# Side-chain replacements in a nanobody against a YopX domain protein

A tryptophan sits on a strand of the target, a YopX protein domain-containing protein, in a region where leucines mingle with glutamates. The sequence used here may represent one domain of that protein.

Target sequence: MKLDYRVWDDKNKKFYYNENPIDGDVELFTGYIDENGNKIYAGDILEHLTWVEEYMEDEAHEELIYEIVCFDIKDGLYSKLSDGCCGWYFEHFMDDKNNKIKEMWLSGNIHENMNLLKDEE

Starting binder, a 118-residue nanobody (VHH): QVQLVESGGGLVQAGGSLRLSCAASGSTFSRRSMGWYRQAPGKQRDFLAVIFIAGNIKYADSVKGRFTISRDNAKNTAYLQMNSLKVEDTAVYYCAALGIRGRGNTYWGQGTQVTVSS

Here is the predicted structure of the unmutated complex.
């Protein structure tokens, strides 16, 4: 199978796909494609809704979650939540019974869109 | 410190259409995903639609194909176009500027009444 990756060039504000002319850090394709046909790479930010039961339970509702796609040799492919907590390992997303990846969409990446993770109340 | 005001509700005959607006003020609208919800008397608040900052859209199954969410960041306004209205769509409709879990609060409008008569 063909290796699929990208490299961010911060000087020119662009990605190189399947080449590394700047000797930069490689962001691997995860093997997942969102419902809109976007390939998901390490460093991408995914968005979805989660049901939240508030501490005052009469206001339970959906809230946004942003998850950063991560690769770590020790832990493999996983995500981090917007608050810095551990998210989910990707095998949980691909479980046919859960089907969670179908409700997650590409919203950006760590190089261009870290502002998505801020909330200025 | 986002203030939301819904408008466009009213009385409509079954099969008709309404367009709801949600005007935001006092904060940066473009940095929030916007949702529409509704609540009928004696029922829990139901999710209808969300438009994410990146432009992704999710609909509840009950309204998919009949309702369309959109936003105009220049006007700080979210919209809900409601077509083929049914009596069971009668409810108070709320817009929301969604909070990010663990980071901030969701802001809600005061609601606008939609009544569908047969």
């Amino acid at each position: 199978m063909k290796l699929d990756y990208r490299v961010w060039d911060d000087k020119n504000k662009k990605f190189y796909y399947n080449e590394n002319p700047i000797d930069g850090d490689v962001e691997l394709f995860t093997g997942y494609i969102d419902e809109n046909g976007n390939k998901i790479y390490a460093g991408d930010i995914l968005e979805h809704l989660t049901w939240v039961e508030e501490y005052m339970e009469d206001e339970a509702h959906e809230e946004l979650i942003y998850e950063i796609v991560c690769f770590d040799i020790k832990d493999g492919l996983y995500s981090k939540l917007s608050d810095g907590c551990c998210g989910w390992y990707f095998e949980h997303f691909m479980d046919d019974k859960n089907n969670k990846i179908k409700e997650m969409w590409l919203s950006g990446n760590i190089h261009e869109n870290m502002n998505l993770l801020k909330d200025e109340e | 410190q986002v203030q939301l005001v819904e408008s466009g509700g009213g009385l409509v005959q079954a099969g008709g259409s309404l367009r709801l607006s949600c005007a935001a003020s006092g904060s940066t609208f473009s940095r929030r995903s916007m949702g529409w919800y509704r609540q009928a008397p004696g029922k829990q608040r139901d999710f209808l639609a969300v438009i994410f900052i990146a432009g992704n859209i999710k609909y509840a199954d009950s309204v998919k194909g009949r309702f369309t969410i959109s936003r105009d960041n220049a006007k700080n306004t979210a919209y809900l176009q409601m077509n083929s209205l049914k009596v069971e769509d009668t409810a108070v409709y709320y817009c929301a500027a969604l909070g990010i879990r663990g980071r901030g609060n969701t802001y809600w409008g005061q609601g606008t009444q939609v009544t569908v008569s047969s």

Every structure and effect is computed rather than measured, with outcomes drawn from comparisons of predicted interfaces. Numbering is sequential along each chain and follows no antibody scheme. Each trial modifies the parent, meaning the best design so far, within its binding loops CDR1, CDR2 and CDR3.

## Trial 1: Arg31 to Lys

If we replace Arg31 in CDR1 with Lys, predicted binding holds about steady. The starting design has no reliable placement on the target, so the role of Arg31 cannot be read. Lys31 keeps the positive charge and forms no consistent target contact. The replacement is not adopted.

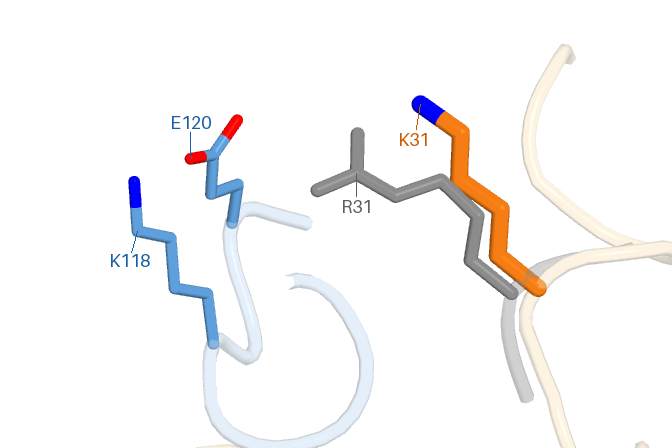
Arg31 to Lys, with the old side chain in gray, the new one in orange, and target Lys118 and Glu120 in blue. Only one of the repeated predictions is pictured each time, with dashes for its possible hydrogen bonds; the text follows the consensus of the predictions, so the two can differ.

## Trial 2: Arg31 to His and Asn56 to Gln

Binding is evaluated for Arg31 to His in CDR1 with Asn56 to Gln in CDR2, a pair that hurts predicted binding. Histidine largely gives up the positive charge, while glutamine extends the amide by one carbon. Neither parent nor variant docks convincingly, so the loss cannot be traced to a contact or to either replacement. Both are dropped.

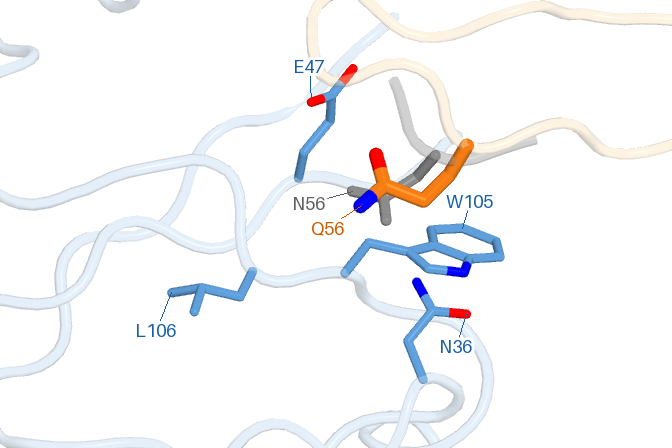
Asn56 to Gln, shown with target Asn36, Glu47, Trp105 and Leu106.

## Trial 3: Ser33 to Leu and Ile100 to Tyr

The variant with Ser33 to Leu in CDR1 and Ile100 to Tyr in CDR3 has an estimated affinity lower than the parent's. Both replacements add bulk, one aliphatic and one aromatic. The arrangement of the complex remains uncertain, leaving it unclear whether either side chain crowds the target. The parent stands.

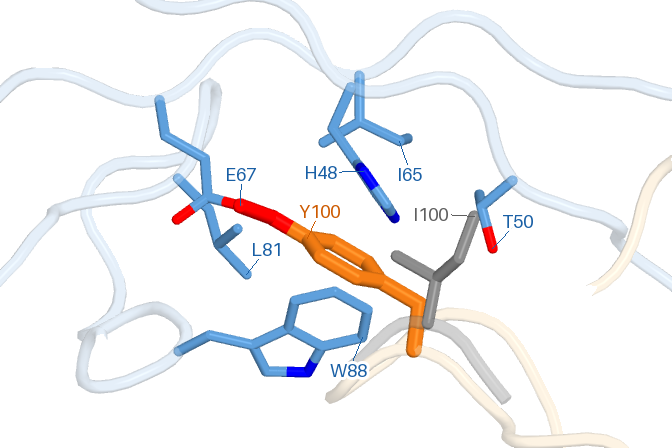
Ile100 to Tyr, with the old binder laid onto the new pose and target His48, Thr50, Ile65, Glu67, Leu81 and Trp88 drawn.

## Trial 4: Asn105 to Ser and Thr106 to Leu

Carrying Asn105 to Ser and Thr106 to Leu in CDR3, the binder is impaired in predicted binding relative to the parent. One polar side chain shrinks, and its neighbor trades a hydroxyl for hydrocarbon. No dependable contacts are available to explain the result, and neither replacement is kept.

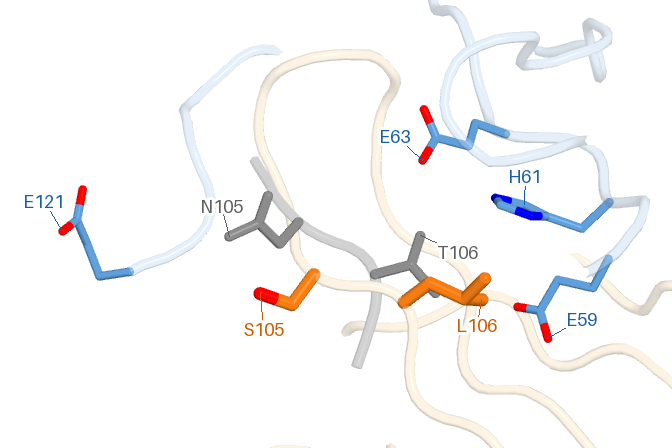
Asn105 to Ser and Thr106 to Leu, shown with target Glu59, His61, Glu63 and Glu121.

## Trial 5: Tyr107 to Lys

If we introduce Tyr107 to Lys at the end of CDR3, modelled binding stays much the same. Exchanging an aromatic ring for a positive charge might seem to suit an acidic target, but the binder still finds no well-defined position. Tyr107 stays.

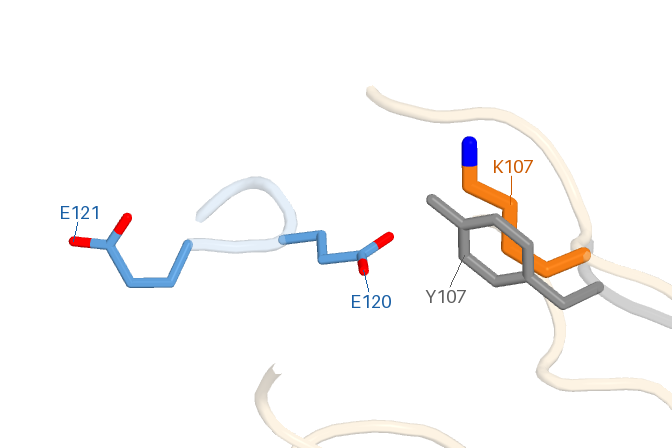
Tyr107 to Lys, shown with target Glu120 and Glu121.

## Trial 6: Leu98 to Met

Binding is evaluated for Leu98 to Met in CDR3, which is predicted to hurt it. The side chain stays hydrophobic but becomes unbranched and more flexible. Both complexes are too uncertain to supply a structural reason, and the starting design remains the parent.

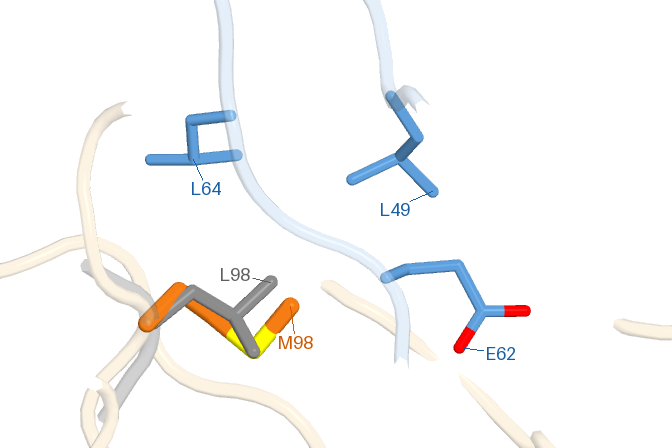
Leu98 to Met, shown with target Leu49, Glu62 and Leu64.

## Trial 7: Gly99 to Val

The affinity of the Gly99 to Val variant is estimated to be higher than the parent's. Where the parent has no settled position, this variant docks with Val99 of CDR3 against target Glu63, and its backbone hydrogen bonds to the backbone of target Leu64.

Both target residues lie on a strand. Glycine is very flexible, whereas β-branched valine prefers an extended backbone, so the replacement plausibly holds CDR3 in a shape that can pair with that strand. Val99 is carried forward.

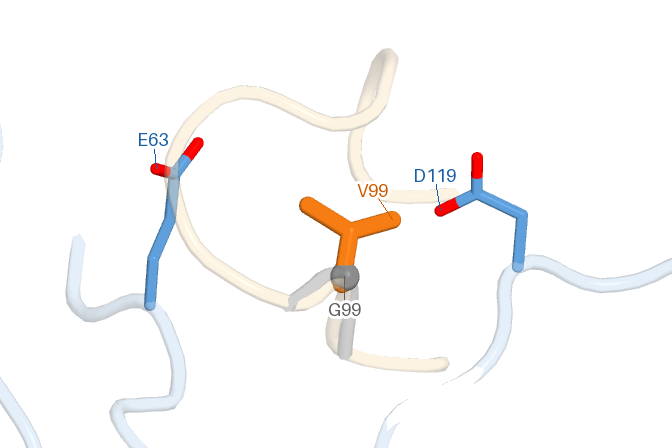
Gly99 to Val, shown with target Glu63 and Asp119.

## Trial 8: Ile100 to Leu

Carrying Ile100 to Leu in CDR3, the binder is severely impaired in predicted binding. In the parent, Ile100 rests on a hydrophobic patch formed by target Leu64, Tyr66 and Leu117. With leucine, the defined docking disappears.

The two side chains are isomers, so hydrophobicity alone seems insufficient. Branching next to the backbone may fit the patch better, or may help keep this stretch of CDR3 extended. Ile100 is retained.

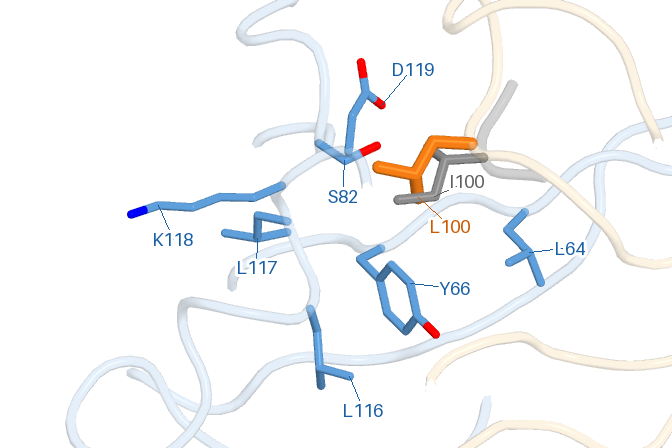
Ile100 to Leu, shown with target residues including Leu64, Tyr66, Leu116 and Leu117.

## Trial 9: Thr28 to Asn

If we change Thr28 to Asn in CDR1, we see essentially steady binding in the prediction. Both the old and the new side chain only graze target Glu120, near the end of the chain. An exchange of small polar residues at the rim probably has little to disturb, and the parent keeps Thr28.

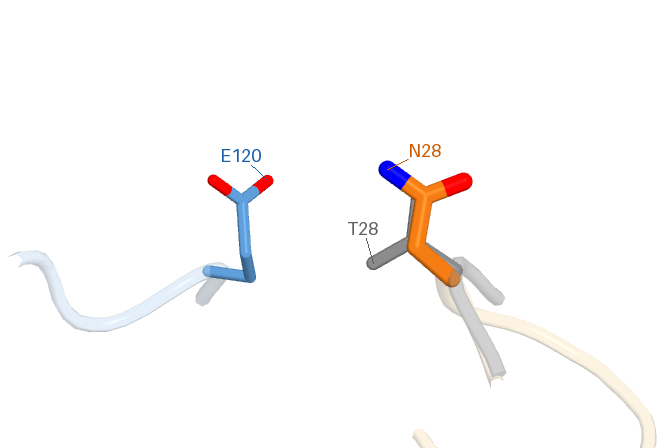
Thr28 to Asn, shown with target Glu120.

## Trial 10: Ser33 to Thr and Ile53 to Val

Binding is evaluated for Ser33 to Thr in CDR1 with Ile53 to Val in CDR2, which together help predicted binding. Their partners are unchanged: binder position 33 lies against target Leu64, and position 53 against target Leu116.

Threonine adds a methyl group beside one leucine, and valine removes one beside the other. A finer hydrophobic fit is a reasonable inference, although the contacts do not show it and neither replacement can be credited alone. Both enter the parent.

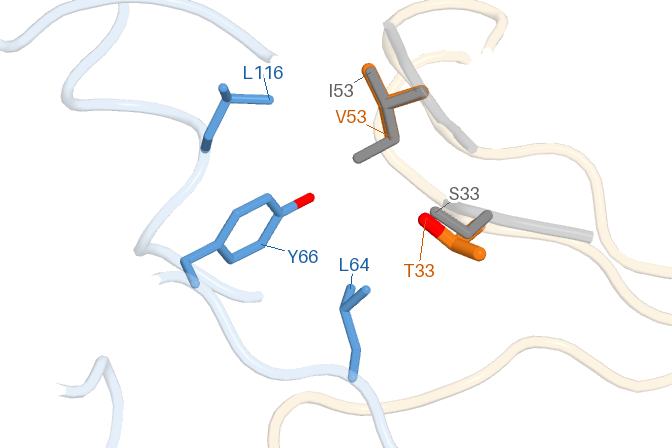
Ser33 to Thr and Ile53 to Val, shown with target Leu64, Tyr66 and Leu116.

## Trial 11: Lys58 to Leu

The estimated affinity of the Lys58 to Leu variant is far lower than the parent's. Lys58 in CDR2 lies against target Trp105, whereas the variant cannot be placed reliably. Lysine offers the tryptophan a long, flexible hydrocarbon stem and brings a positive charge to an acidic surface. Leucine may lack the reach, the charge or both, and it is not adopted.

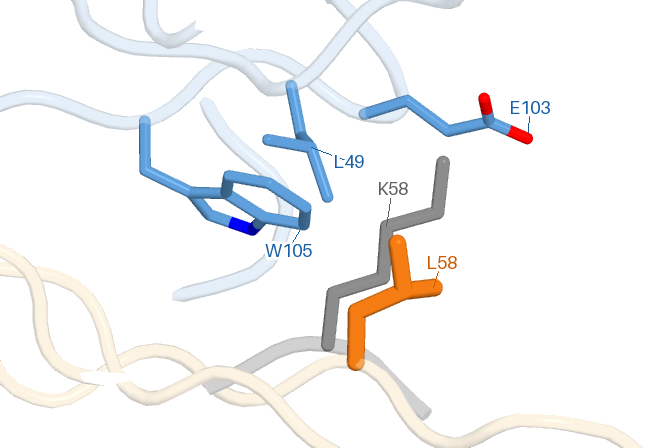
Lys58 to Leu, shown with target Leu49, Glu103 and Trp105.

## Trial 12: Arg101 to Leu

Carrying Arg101 to Leu in CDR3, the binder is improved in predicted binding over the parent. Arg101 forms a salt bridge with target Asp83, touches target Ile65 and shares a backbone hydrogen bond with target Leu64. Leu101 gives up the salt bridge, keeps the other interactions and adds packing against target Thr50 and Glu63.

A compact hydrophobic side chain covering these strands appears to be worth more than the ion pair, perhaps because water competes well for surface charges. Leu101 is carried forward.

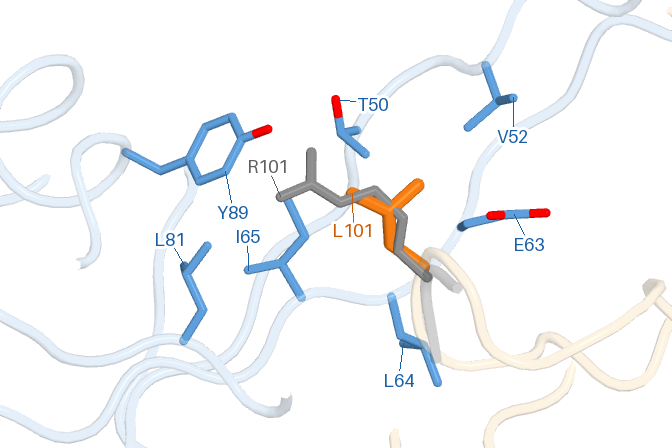
Arg101 to Leu, shown with target residues including Thr50, Glu63, Leu64 and Ile65.

## Trial 13: Asn56 to Val

If we introduce Asn56 to Val in CDR2, we expect much looser binding. Asn56 hydrogen bonds to target Asn36, Glu47 and the backbone of Leu106 while resting against target Trp105. The valine variant has no clear binding geometry.

The asparagine amide can both donate and accept hydrogen bonds, and the valine side chain can do neither. Losing this polar network is the likely cause, and Asn56 stays.

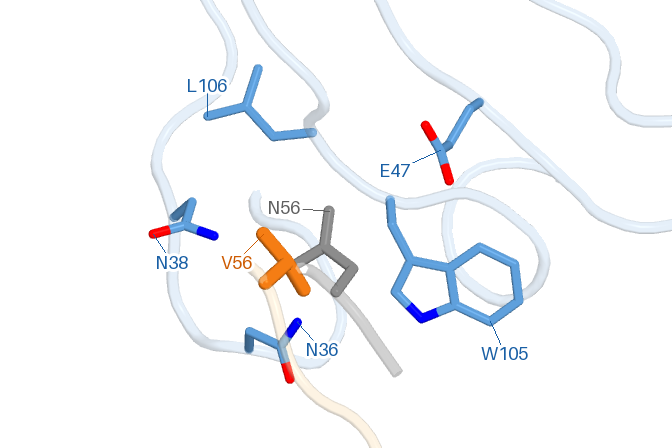
Asn56 to Val, shown with target Asn36, Asn38, Glu47, Trp105 and Leu106.

## Trial 14: Arg32 to Tyr

Binding is evaluated for Arg32 to Tyr in CDR1, which greatly hurts it in the prediction. Arg32 only brushes target Glu120 and Glu121. Tyr32 settles against Glu120, but contacts are lost elsewhere: binder Thr33 leaves target Leu64, binder Val99 leaves target Glu63, and the binder's framework Gln44 loses its hydrogen bond to target Glu57.

The ring may shift the binder, and removing the charge may weaken attraction to the target's acidic tail. The parent keeps Arg32.

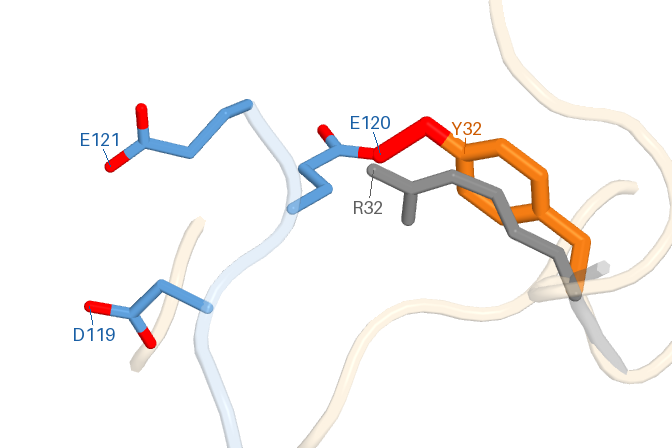
Arg32 to Tyr, shown with target Asp119, Glu120 and Glu121.

## Trial 15: Phe52 to Met and Leu98 to Ser

The variant with Phe52 to Met in CDR2 and Leu98 to Ser in CDR3 has an estimated affinity far below the parent's. Phe52 spans target Glu47, His48, Leu49, Leu64 and Trp105, and Leu98 also meets target Leu64. The variant no longer docks in a definite way.

Methionine lacks the broad, flat ring, and serine is small and polar. Together they probably erode the hydrophobic center of the interface, though their shares cannot be separated. Neither is kept.

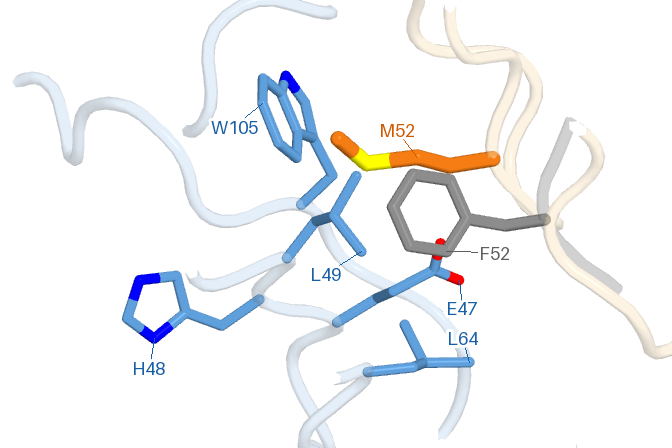
Phe52 to Met, shown with target Glu47, His48, Leu49, Leu64 and Trp105.

## Trial 16: Phe52 to Arg and Lys58 to Phe

Carrying Phe52 to Arg and Lys58 to Phe in CDR2, the binder is strongly impaired in modelled binding. In this parent, Phe52 covers the patch around target Leu49 and Leu64, while Lys58 lies on target Trp105 and forms a salt bridge with target Glu103. The variant's placement is uncertain.

The pair puts a charge where the target offers leucines and removes one where it offers a carboxylate. Either mismatch could account for the loss, and both replacements are dropped.

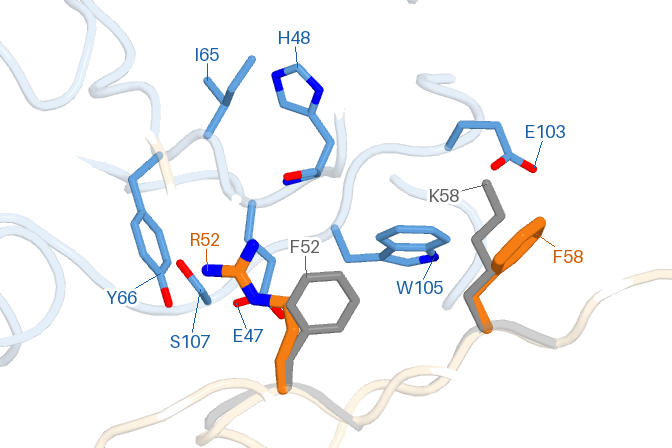
Phe52 to Arg and Lys58 to Phe, with the variant laid onto the earlier design's pose and target residues including Glu47, His48, Glu103 and Trp105 drawn.

## Trial 17: Thr106 to Ser

If we change Thr106 to Ser in CDR3, predicted binding loosens. Thr106 both hydrogen bonds to target His61 and leans against it, whereas Ser106 holds no lasting contact. Binder Gln44, Leu98 and Val99 also lose their respective contacts with target Glu57, Leu64 and Glu63.

Serine retains the hydroxyl, which suggests that threonine's methyl group supplies packing and helps orient the hydrogen bond. Thr106 is retained.

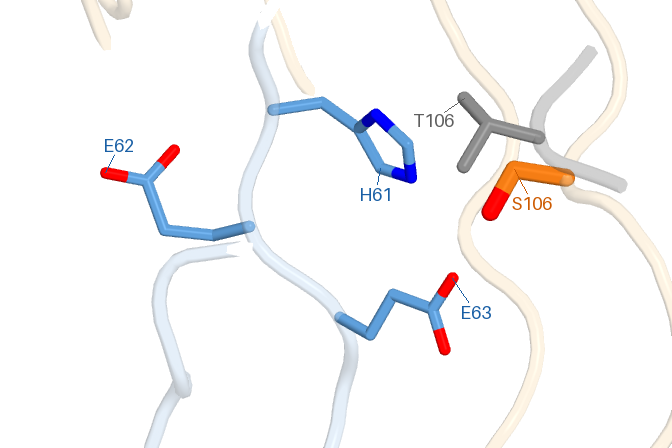
Thr106 to Ser, shown with target His61, Glu62 and Glu63.

## Trial 18: Arg32 to Ser

The affinity of the Arg32 to Ser variant is estimated to be lower than the parent's. The light contact of this CDR1 position with target Glu120 and Glu121 disappears. So do the hydrogen bond from binder Gln44 to target Glu57 and the packing of binder Val99 against target Glu63.

Small serine and large tyrosine both fare worse than arginine, so bulk cannot be the whole explanation. Their shared lack of positive charge near the acidic tail is a plausible cause, and Arg32 stays.

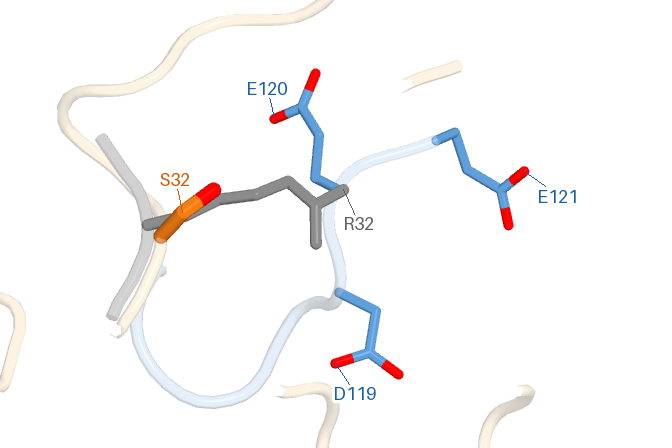
Arg32 to Ser, shown with target Asp119, Glu120 and Glu121.

## Trial 19: Leu101 to Phe

Carrying Leu101 to Phe in CDR3, the binder is predicted to bind far more weakly than the parent. Phe101 keeps the backbone hydrogen bond with target Leu64 and the packing against Thr50 and Glu63, but exchanges target Ile65 for Val52. Elsewhere, binder Ile100 gains contact with target Lys118, binder Phe52 leaves target His48, and binder Gln44 loses its bond to target Glu57.

These scattered changes suggest that the larger, rigid ring fits only by displacing the binder. Leu101 is retained.

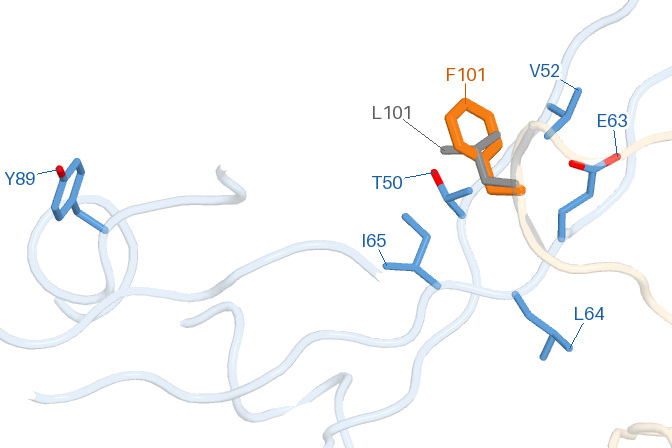
Leu101 to Phe, shown with target Thr50, Val52, Glu63, Leu64, Ile65 and Tyr89.

## The final design

The best design is the one from trial 12, combining Ser33 to Thr, Ile53 to Val, Gly99 to Val and Arg101 to Leu. Its predicted binding is far better than that of the starting design, and its interface is modelled with moderate confidence.

Final sequence: QVQLVESGGGLVQAGGSLRLSCAASGSTFSRRTMGWYRQAPGKQRDFLAVIFVAGNIKYADSVKGRFTISRDNAKNTAYLQMNSLKVEDTAVYYCAALVILGRGNTYWGQGTQVTVSS

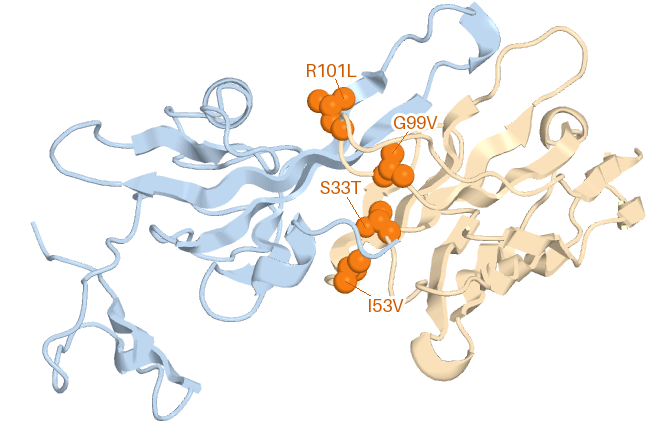
The whole final complex, with the target in pale blue, the binder in pale orange and the side chains that differ from the start as orange spheres.

## What this target wants from a binder

The predictions favor a CDR3 that pairs backbone to backbone with the target strand at Leu64 and surrounds it with closely fitted aliphatic side chains. In the binder, this means β-branched Val99 and Ile100 followed by Leu101, with Leu98 and Thr33 also against target Leu64.

Around target Trp105, they favor a CDR2 with an aromatic ring at position 52, a short hydrogen-bonding amide at 56 and a long cationic side chain at 58. Toward the edges, they prefer binder Thr106 against target His61 and binder Arg32 near the acidic tail. The binder's framework residues Tyr37, Gln44, Phe47 and Trp108 add modelled contacts across target Leu49, Glu57, His61 and Glu62, although no trial varies them.

The predictions argue against glycine at binder position 99, shifted branching at 100, and arginine or a bulky ring at 101. They also disfavor removing the amide at 56, the methyl group at 106 or the positive charge at 32 or 58. Although the target is acidic, the favored design keeps these charges toward the rim and meets the central strands with well-fitted hydrophobic side chains.